Scientist: The target is a bacterial arsenate reductase, and the binder is an antibody Fv. Where do they meet?

Target sequence: MTAEPVIIWHNPRCSKSRGALKILEERGVPHEVRLYLENPPSVAEIEDVMAKLGITDPRQMMRKKEPEYRELGLQDADRAQLIRAMAEHPRLIERPILIREDRAIIARPPELAEDFLAA

Starting design: VH: QVQLVQSGAEVKKPGASVKVSCKASGYTFTKHFINWVRQAPGQGLEWMGWIYPRSGTTNYAQKVQGRVTMTADTSTSTAYMDLRSLRSDDTAVYYCARGYSDDGIYYYGFMDVWGQGTTVTVSS VL: DIVMTQTPLSLSVTPGQPASISCKSSQSLQDGDDPIELYWYLQKPGQPPQLLIYEVSNRFSGVPDRFSGSGSGTDFTLKISRVEAEDVGIYYCMQGLDTPLTFGQGTKVEIK

The two are predicted to dock like this:
Amino acid sequence: MTAEPVIIWHNPRCSKSRGALKILEERGVPHEVRLYLENPPSVAEIEDVMAKLGITDPRQMMRKKEPEYRELGLQDADRAQLIRAMAEHPRLIERPILIREDRAIIARPPELAEDFLAA
Amino acid sequence: QVQLVQSGAEVKKPGASVKVSCKASGYTFTKHFINWVRQAPGQGLEWMGWIYPRSGTTNYAQKVQGRVTMTADTSTSTAYMDLRSLRSDDTAVYYCARGYSDDGIYYYGFMDVWGQGTTVTVSS
Amino acid sequence: DIVMTQTPLSLSVTPGQPASISCKSSQSLQDGDDPIELYWYLQKPGQPPQLLIYEVSNRFSGVPDRFSGSGSGTDFTLKISRVEAEDVGIYYCMQGLDTPLTFGQGTKVEIK
């Protein structure tokens, strides 16, 4: 009973995000839903998630086709600018993100949640 | 050059099994999905499922659920589709197709590279 | 399952003339802010399918600009502004929103 819940950065309007949440529910996995568009993550939270994803380039967790990506000039931005942009403009964050303990994944497609849970 | 090369034609009797191979080259095999799509004679395309080679995660079309197993051997960059309990209506050309992804994130319906196809004929 | 319905199922076109193919989905392919997963494939005689259009309107690498895609919601269209001999084959739309991935029935385009 000491296992940490899975935290899901969730967008209810996204089918992949809903699919990942459904897998957590069907498997009976303790979880917490973060509506990250309403409650944006801080810079520190994003850095923590990057470490858990095993990425060093913030672009690997970003929606690079969003208009804001071009409008803010993020194609030329450095690491700190990209992370700050995600905190200020959470639409730039790719979803869903599943986080547990020291690991995270972007569950696209949602079925990747199955392997994340099995580890 | 990105390429998917499939195993040769098979003739099978009803009730048998067939295992089709799909050898990938020219790209990082574990970064992209492999879809399996079949086409019965004179018919359209029917998606059978996909596998993500990095994790072995699969998704099968309900019509073939229970009869199909998709696997991937990352040491040889080869995907396999094993279809069991064959029926005459399984007669088709079976294609593998790469589902493009960027670091394992979406685009699995983006099938940019296709194998040449493997004809499987099921007849008594 | 999302049903994809193509019309017409067959086209006979004079070389140099336009062609238009309709694809309708049984439910909206809109998915929040994600690109619409609507694809067009061409299967030339004796060949595997090849990708023409991804995300409704983007031409895949090497696809001539006489091909264009459009649409939203449930209604999508592929247009060929001037049909050429190498365009002969069967055209399929496909949705990638939800599994099973599903294709339209195909539209056979031939030269008259």

Colleague: The site spans helices and loops, with a largely basic region including K16, R63, K65, R95 and R108, and a stretch containing P109, E111, L112 and D115. Every structure and binding effect here is computed, not measured. Binder residues carry HC or LC for heavy or light chain, and unprefixed residues are the target's. Numbering is sequential along each chain.

Scientist: What does the first round, HC G104D, do?

Colleague: It is predicted to weaken binding. The glycine, in CDR-H3, only grazes R108 and L112. The variant cannot be placed reliably, so contacts offer no explanation. The starting sequence remains the working design.

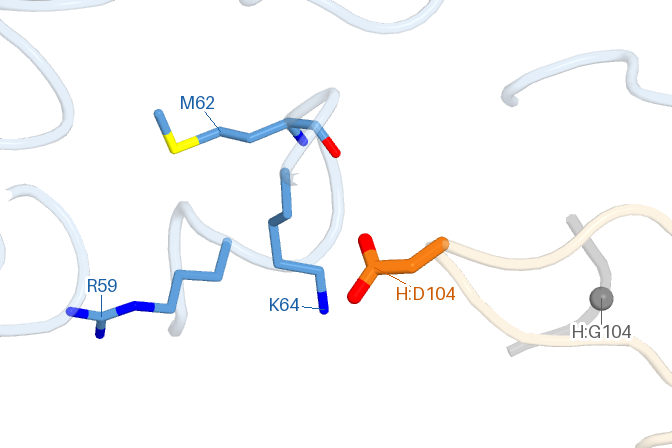
HC G104D is overlaid on the earlier pose near target R59, M62 and K64, with the old residue gray, the new orange and the target's blue. The close-ups each come from a single predicted structure, whose polar contacts are dashed; only those that persist from model to model count as bonds in the text.

Scientist: How about HC K31S with HC Y52W?

Colleague: Predicted binding is improved, and both enter the working design. HC position 31, in CDR-H1, has no stable contact either way. In CDR-H2, tryptophan keeps the tyrosine's contact with L112 and adds a hydrogen bond to D115, as its ring NH allows. HC Y106 also gains L112, although HC W50 loses P109, and HC T57 and HC N59 lose E111. Tryptophan is a plausible contributor, but the pair is not separated.

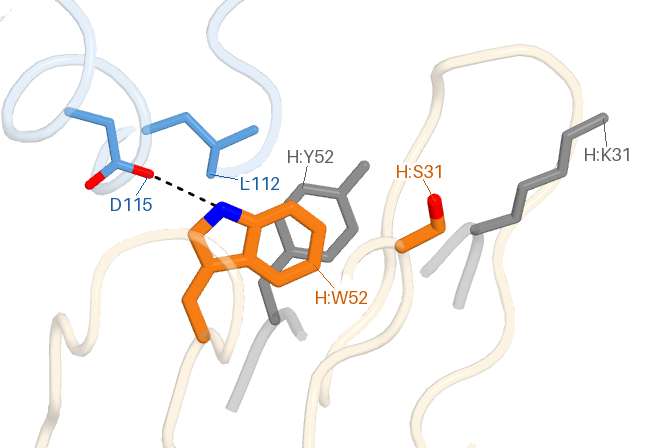
HC Y52W and HC K31S are shown with target L112 and D115.

Scientist: And HC Y108V, in CDR-H3?

Colleague: That is predicted to boost binding greatly, and it is kept. Valine rests against P109 as tyrosine does, and HC N59 recovers its hydrogen bond to E111. Perhaps the compact side chain lets neighbouring loops settle better, though the contacts hardly explain so large a gain.

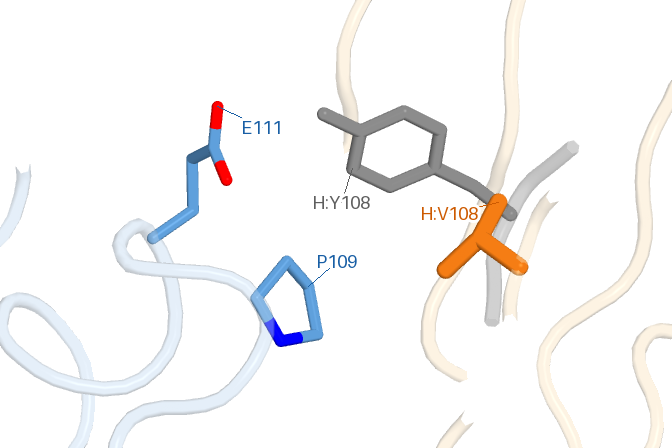
HC Y108V appears with target P109 and E111.

Scientist: What comes of HC T57I with HC S101N?

Colleague: Predicted affinity is higher, so both are carried forward. In CDR-H2, threonine's hydrogen bond to D115 gives way to isoleucine lying against E111, L112 and D115. A branched hydrocarbon suits leucine and the carbon stems of those acids. HC position 101, in CDR-H3, makes no lasting contact before or after, though it could contribute indirectly.

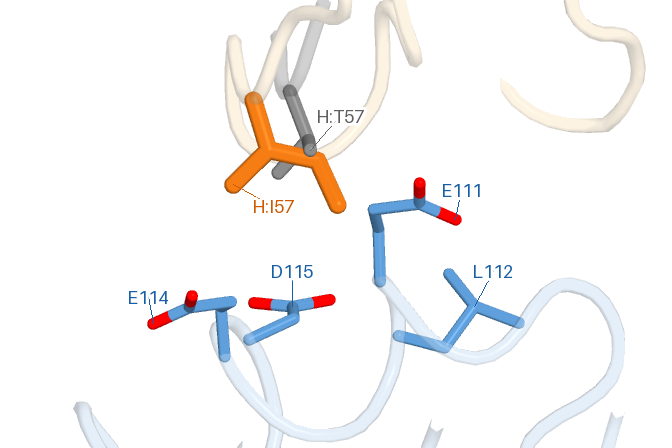
HC T57I is shown with target E111, L112, E114 and D115.

Scientist: What about HC S55K with LC D33N?

Colleague: Predicted binding is sharply reduced, and neither is kept. In CDR-H2, serine only brushes D115, whereas lysine forms a salt bridge with it. In CDR-L1, asparagine preserves the backbone hydrogen bond to R63 and removes a negative charge near E66. Both look attractive locally, and CDR-L1 gains contacts with R13 and C14. However, HC I57 loses E111 and L112, and LC D31 loses its salt bridge to K16, which may outweigh those gains.

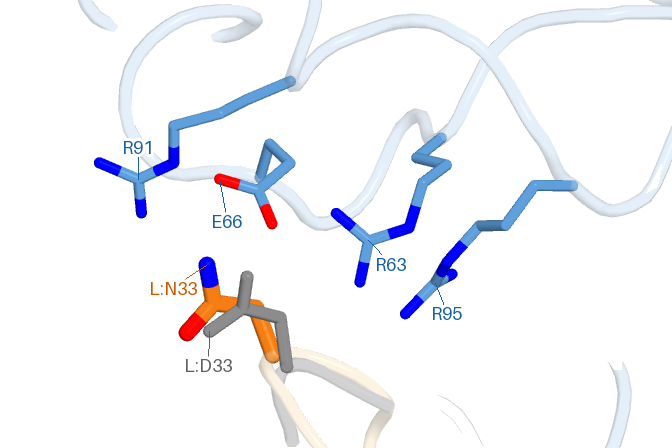
LC D33N is shown with target R63, E66, R91 and R95.

Scientist: And HC S55H with LC D33E, at the same positions?

Colleague: This pair is predicted to be very damaging. Histidine hydrogen-bonds to D115, and the longer glutamate reaches salt bridges with R63 and R91, while remaining near the like charge of E66. HC I57 again loses L112. That may matter, but the contacts do not fully explain the drop.

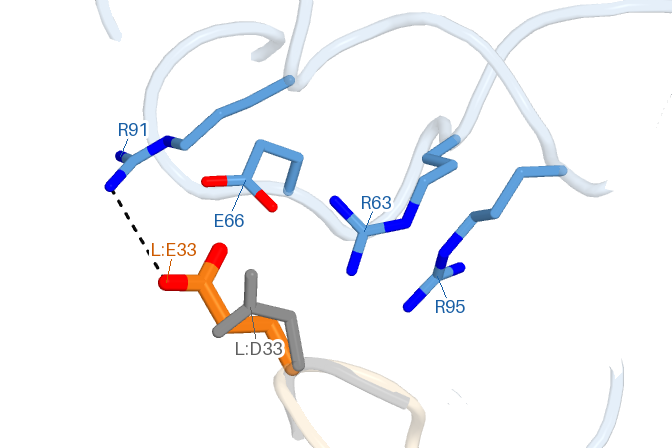
LC D33E appears with target R63, E66, R91 and R95.

Scientist: How does LC G32L fare?

Colleague: It is predicted to diminish binding. Leucine leans on R13, which the CDR-L1 glycine scarcely reaches, and LC D33 gains a salt bridge to R95. But the bridge from LC D31 to K16 disappears, suggesting that a side chain here shifts the loop.

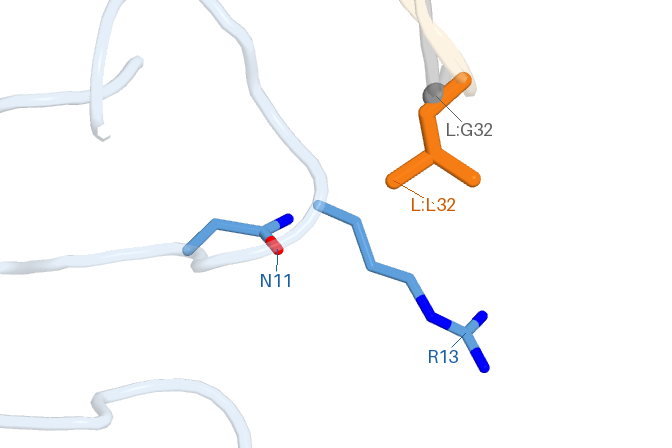
LC G32L is shown with target N11 and R13.

Scientist: What happens with HC I57V?

Colleague: Predicted affinity is lower, so isoleucine stays. Valine, one carbon smaller, still meets E111 and D115 but no longer L112. Because this change comes alone, it is the cleanest evidence that reaching L112 from here matters.

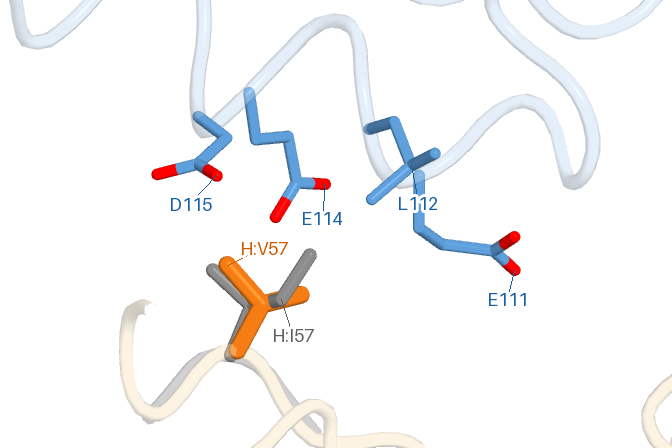
HC I57V appears with target E111, L112, E114 and D115.

Scientist: And the round with HC W50H and HC I105Q?

Colleague: Together they are predicted to weaken binding. In CDR-H2, histidine replaces tryptophan's packing against E111 with a hydrogen bond. In CDR-H3, glutamine gives up isoleucine's nonpolar contact with I106 and hydrogen-bonds to the M62 backbone. HC I57 also loses L112, and HC N59 its bond to E111. Exchanging packing for polar contacts seems a poor trade, though either change could be responsible.

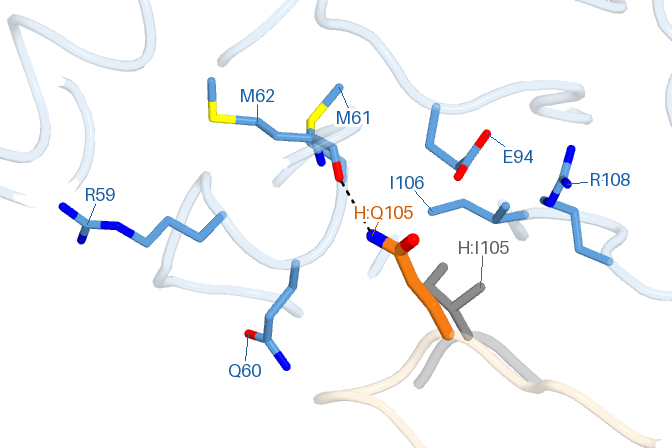
HC I105Q is shown among target residues including Q60, M62, I106 and R108.

Scientist: What do HC Y106W and LC D33H give?

Colleague: Much lower predicted affinity. Tryptophan in CDR-H3 retains tyrosine's contact with L112, while histidine keeps the backbone bond to R63 and settles against R91. Elsewhere, HC D103 gains a salt bridge to K64, but HC I57 moves from E111 and L112 to E114, and HC I105 loses I106. The bulkier ring may displace its neighbours, and losing an acid among arginines may also cost something.

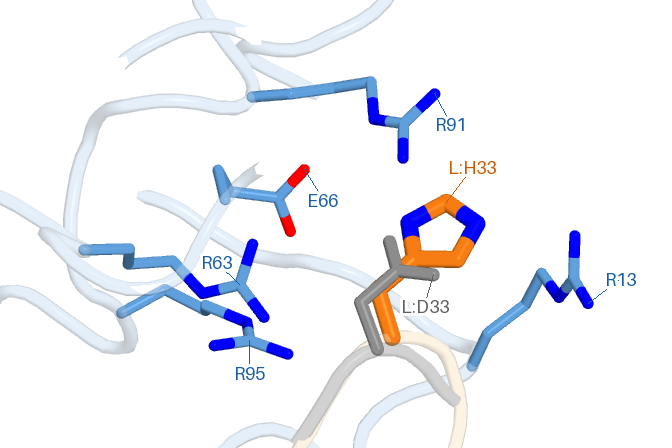
LC D33H appears with target R13, R63, E66, R91 and R95.

Scientist: How about HC D103Y with HC Y106R, both in CDR-H3?

Colleague: They are predicted to diminish binding severely. The new tyrosine still touches Q60 but lacks aspartate's hydrogen bond to it. Arginine leaves L112 and lies against R108, another positive residue. HC I57 again trades E111 and L112 for E114, and HC I105 loses I106, so disturbed nonpolar packing is a plausible cause.

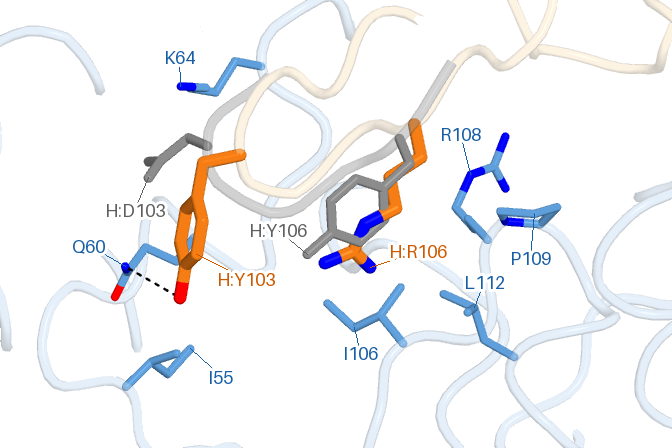
HC Y106R and HC D103Y are shown with target residues including Q60, I106, R108 and L112.

Scientist: And HC F33D with HC S55T?

Colleague: Predicted binding is greatly reduced. In the working design, the CDR-H1 phenylalanine covers P109 and L112, while the serine merely skims D115. No dependable placement emerges for the variant, so its contacts are unknown. A charge would probably suit that nonpolar patch poorly, but the threonine's share cannot be separated.

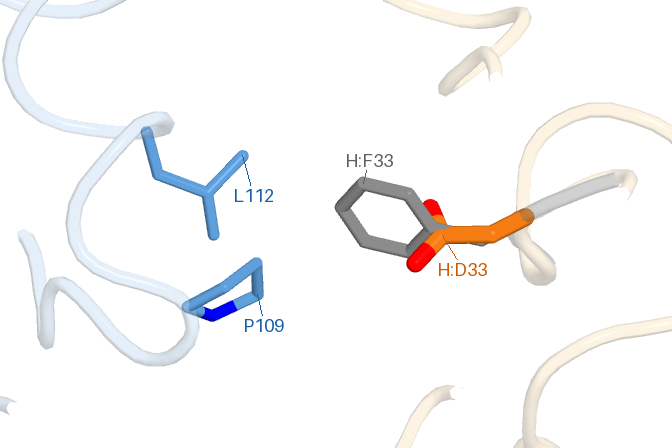
HC F33D is overlaid on the earlier pose beside target P109 and L112.

Scientist: What is the effect of LC G32V with LC D33Y?

Colleague: The combination is predicted to be damaging. Valine makes fuller contact with R13 than glycine does. Tyrosine hydrogen-bonds to R13 and lies along R63 and R91, with backbone bonds to R63 and R95. Yet LC D31 loses its salt bridge to K16, as with LC G32L, and the additions apparently fail to compensate.

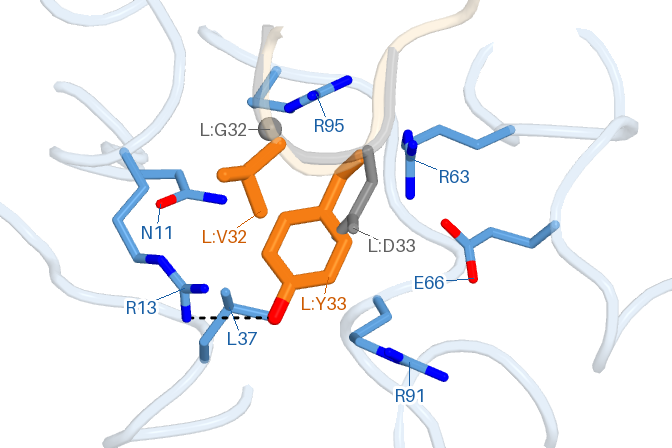
LC D33Y and LC G32V appear with target residues including R13, R63, R91 and R95.

Scientist: What about HC Y106T with LC E37S?

Colleague: They are predicted to weaken binding substantially. Threonine hydrogen-bonds to the R108 backbone but gives up L112, and serine in CDR-L1 forfeits glutamate's salt bridge to K16. HC D103 gains a bridge to K64, while HC I57 slips from E111 and L112 to E114. Lost packing and lost charge pairing could both contribute.

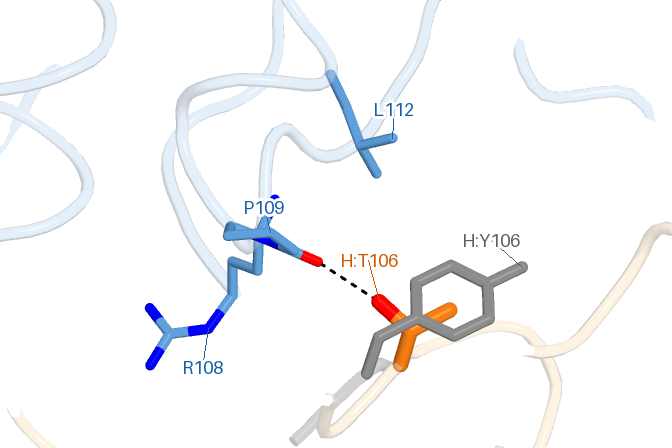
HC Y106T is shown with target R108, P109 and L112.

Scientist: Which design is best overall?

Colleague: The one carrying HC K31S, HC Y52W, HC T57I, HC S101N and HC Y108V, with the light chain unchanged. Its predicted binding is much improved over the start, and its interface is modelled with confidence.

Final design: VH: QVQLVQSGAEVKKPGASVKVSCKASGYTFTSHFINWVRQAPGQGLEWMGWIWPRSGITNYAQKVQGRVTMTADTSTSTAYMDLRSLRSDDTAVYYCARGYNDDGIYYVGFMDVWGQGTTVTVSS VL: DIVMTQTPLSLSVTPGQPASISCKSSQSLQDGDDPIELYWYLQKPGQPPQLLIYEVSNRFSGVPDRFSGSGSGTDFTLKISRVEAEDVGIYYCMQGLDTPLTFGQGTKVEIK

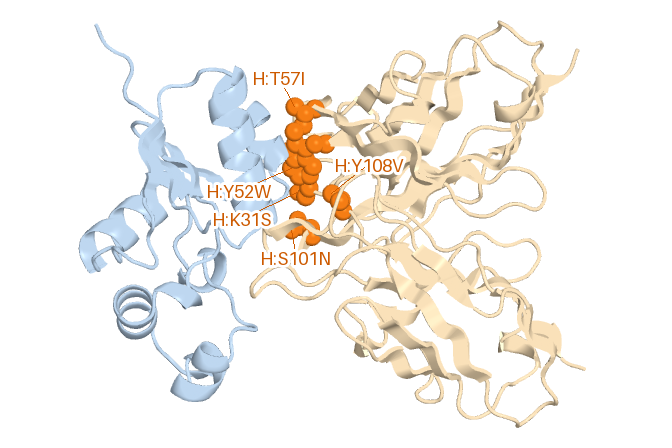
The final complex shows the target in pale blue and the binder in pale orange, with side chains that differ from the start as orange spheres.

Scientist: So what does this target want from a binder?

Colleague: The predictions favor nonpolar cover over P109 and L112: aromatics at HC F33, HC W52 and HC Y106, an aliphatic with the reach of HC I57, and compact valine over tyrosine at HC 108. Around these, HC W50 and HC N59 hold E111, HC I105 meets I106, and HC D103 hydrogen-bonds to Q60.

For the basic region they favor acids, with LC D31 and LC E37 at K16, LC D34 at R95 and R108, and LC E55 at K65. They also favor keeping HC G104 and LC G32. Every replacement of HC S55, HC Y106 or LC D33 lowers predicted affinity, but always alongside another change, so individual blame is uncertain. Above all, they argue against adding polar contacts at the expense of the packing on L112 or the salt bridges to K16.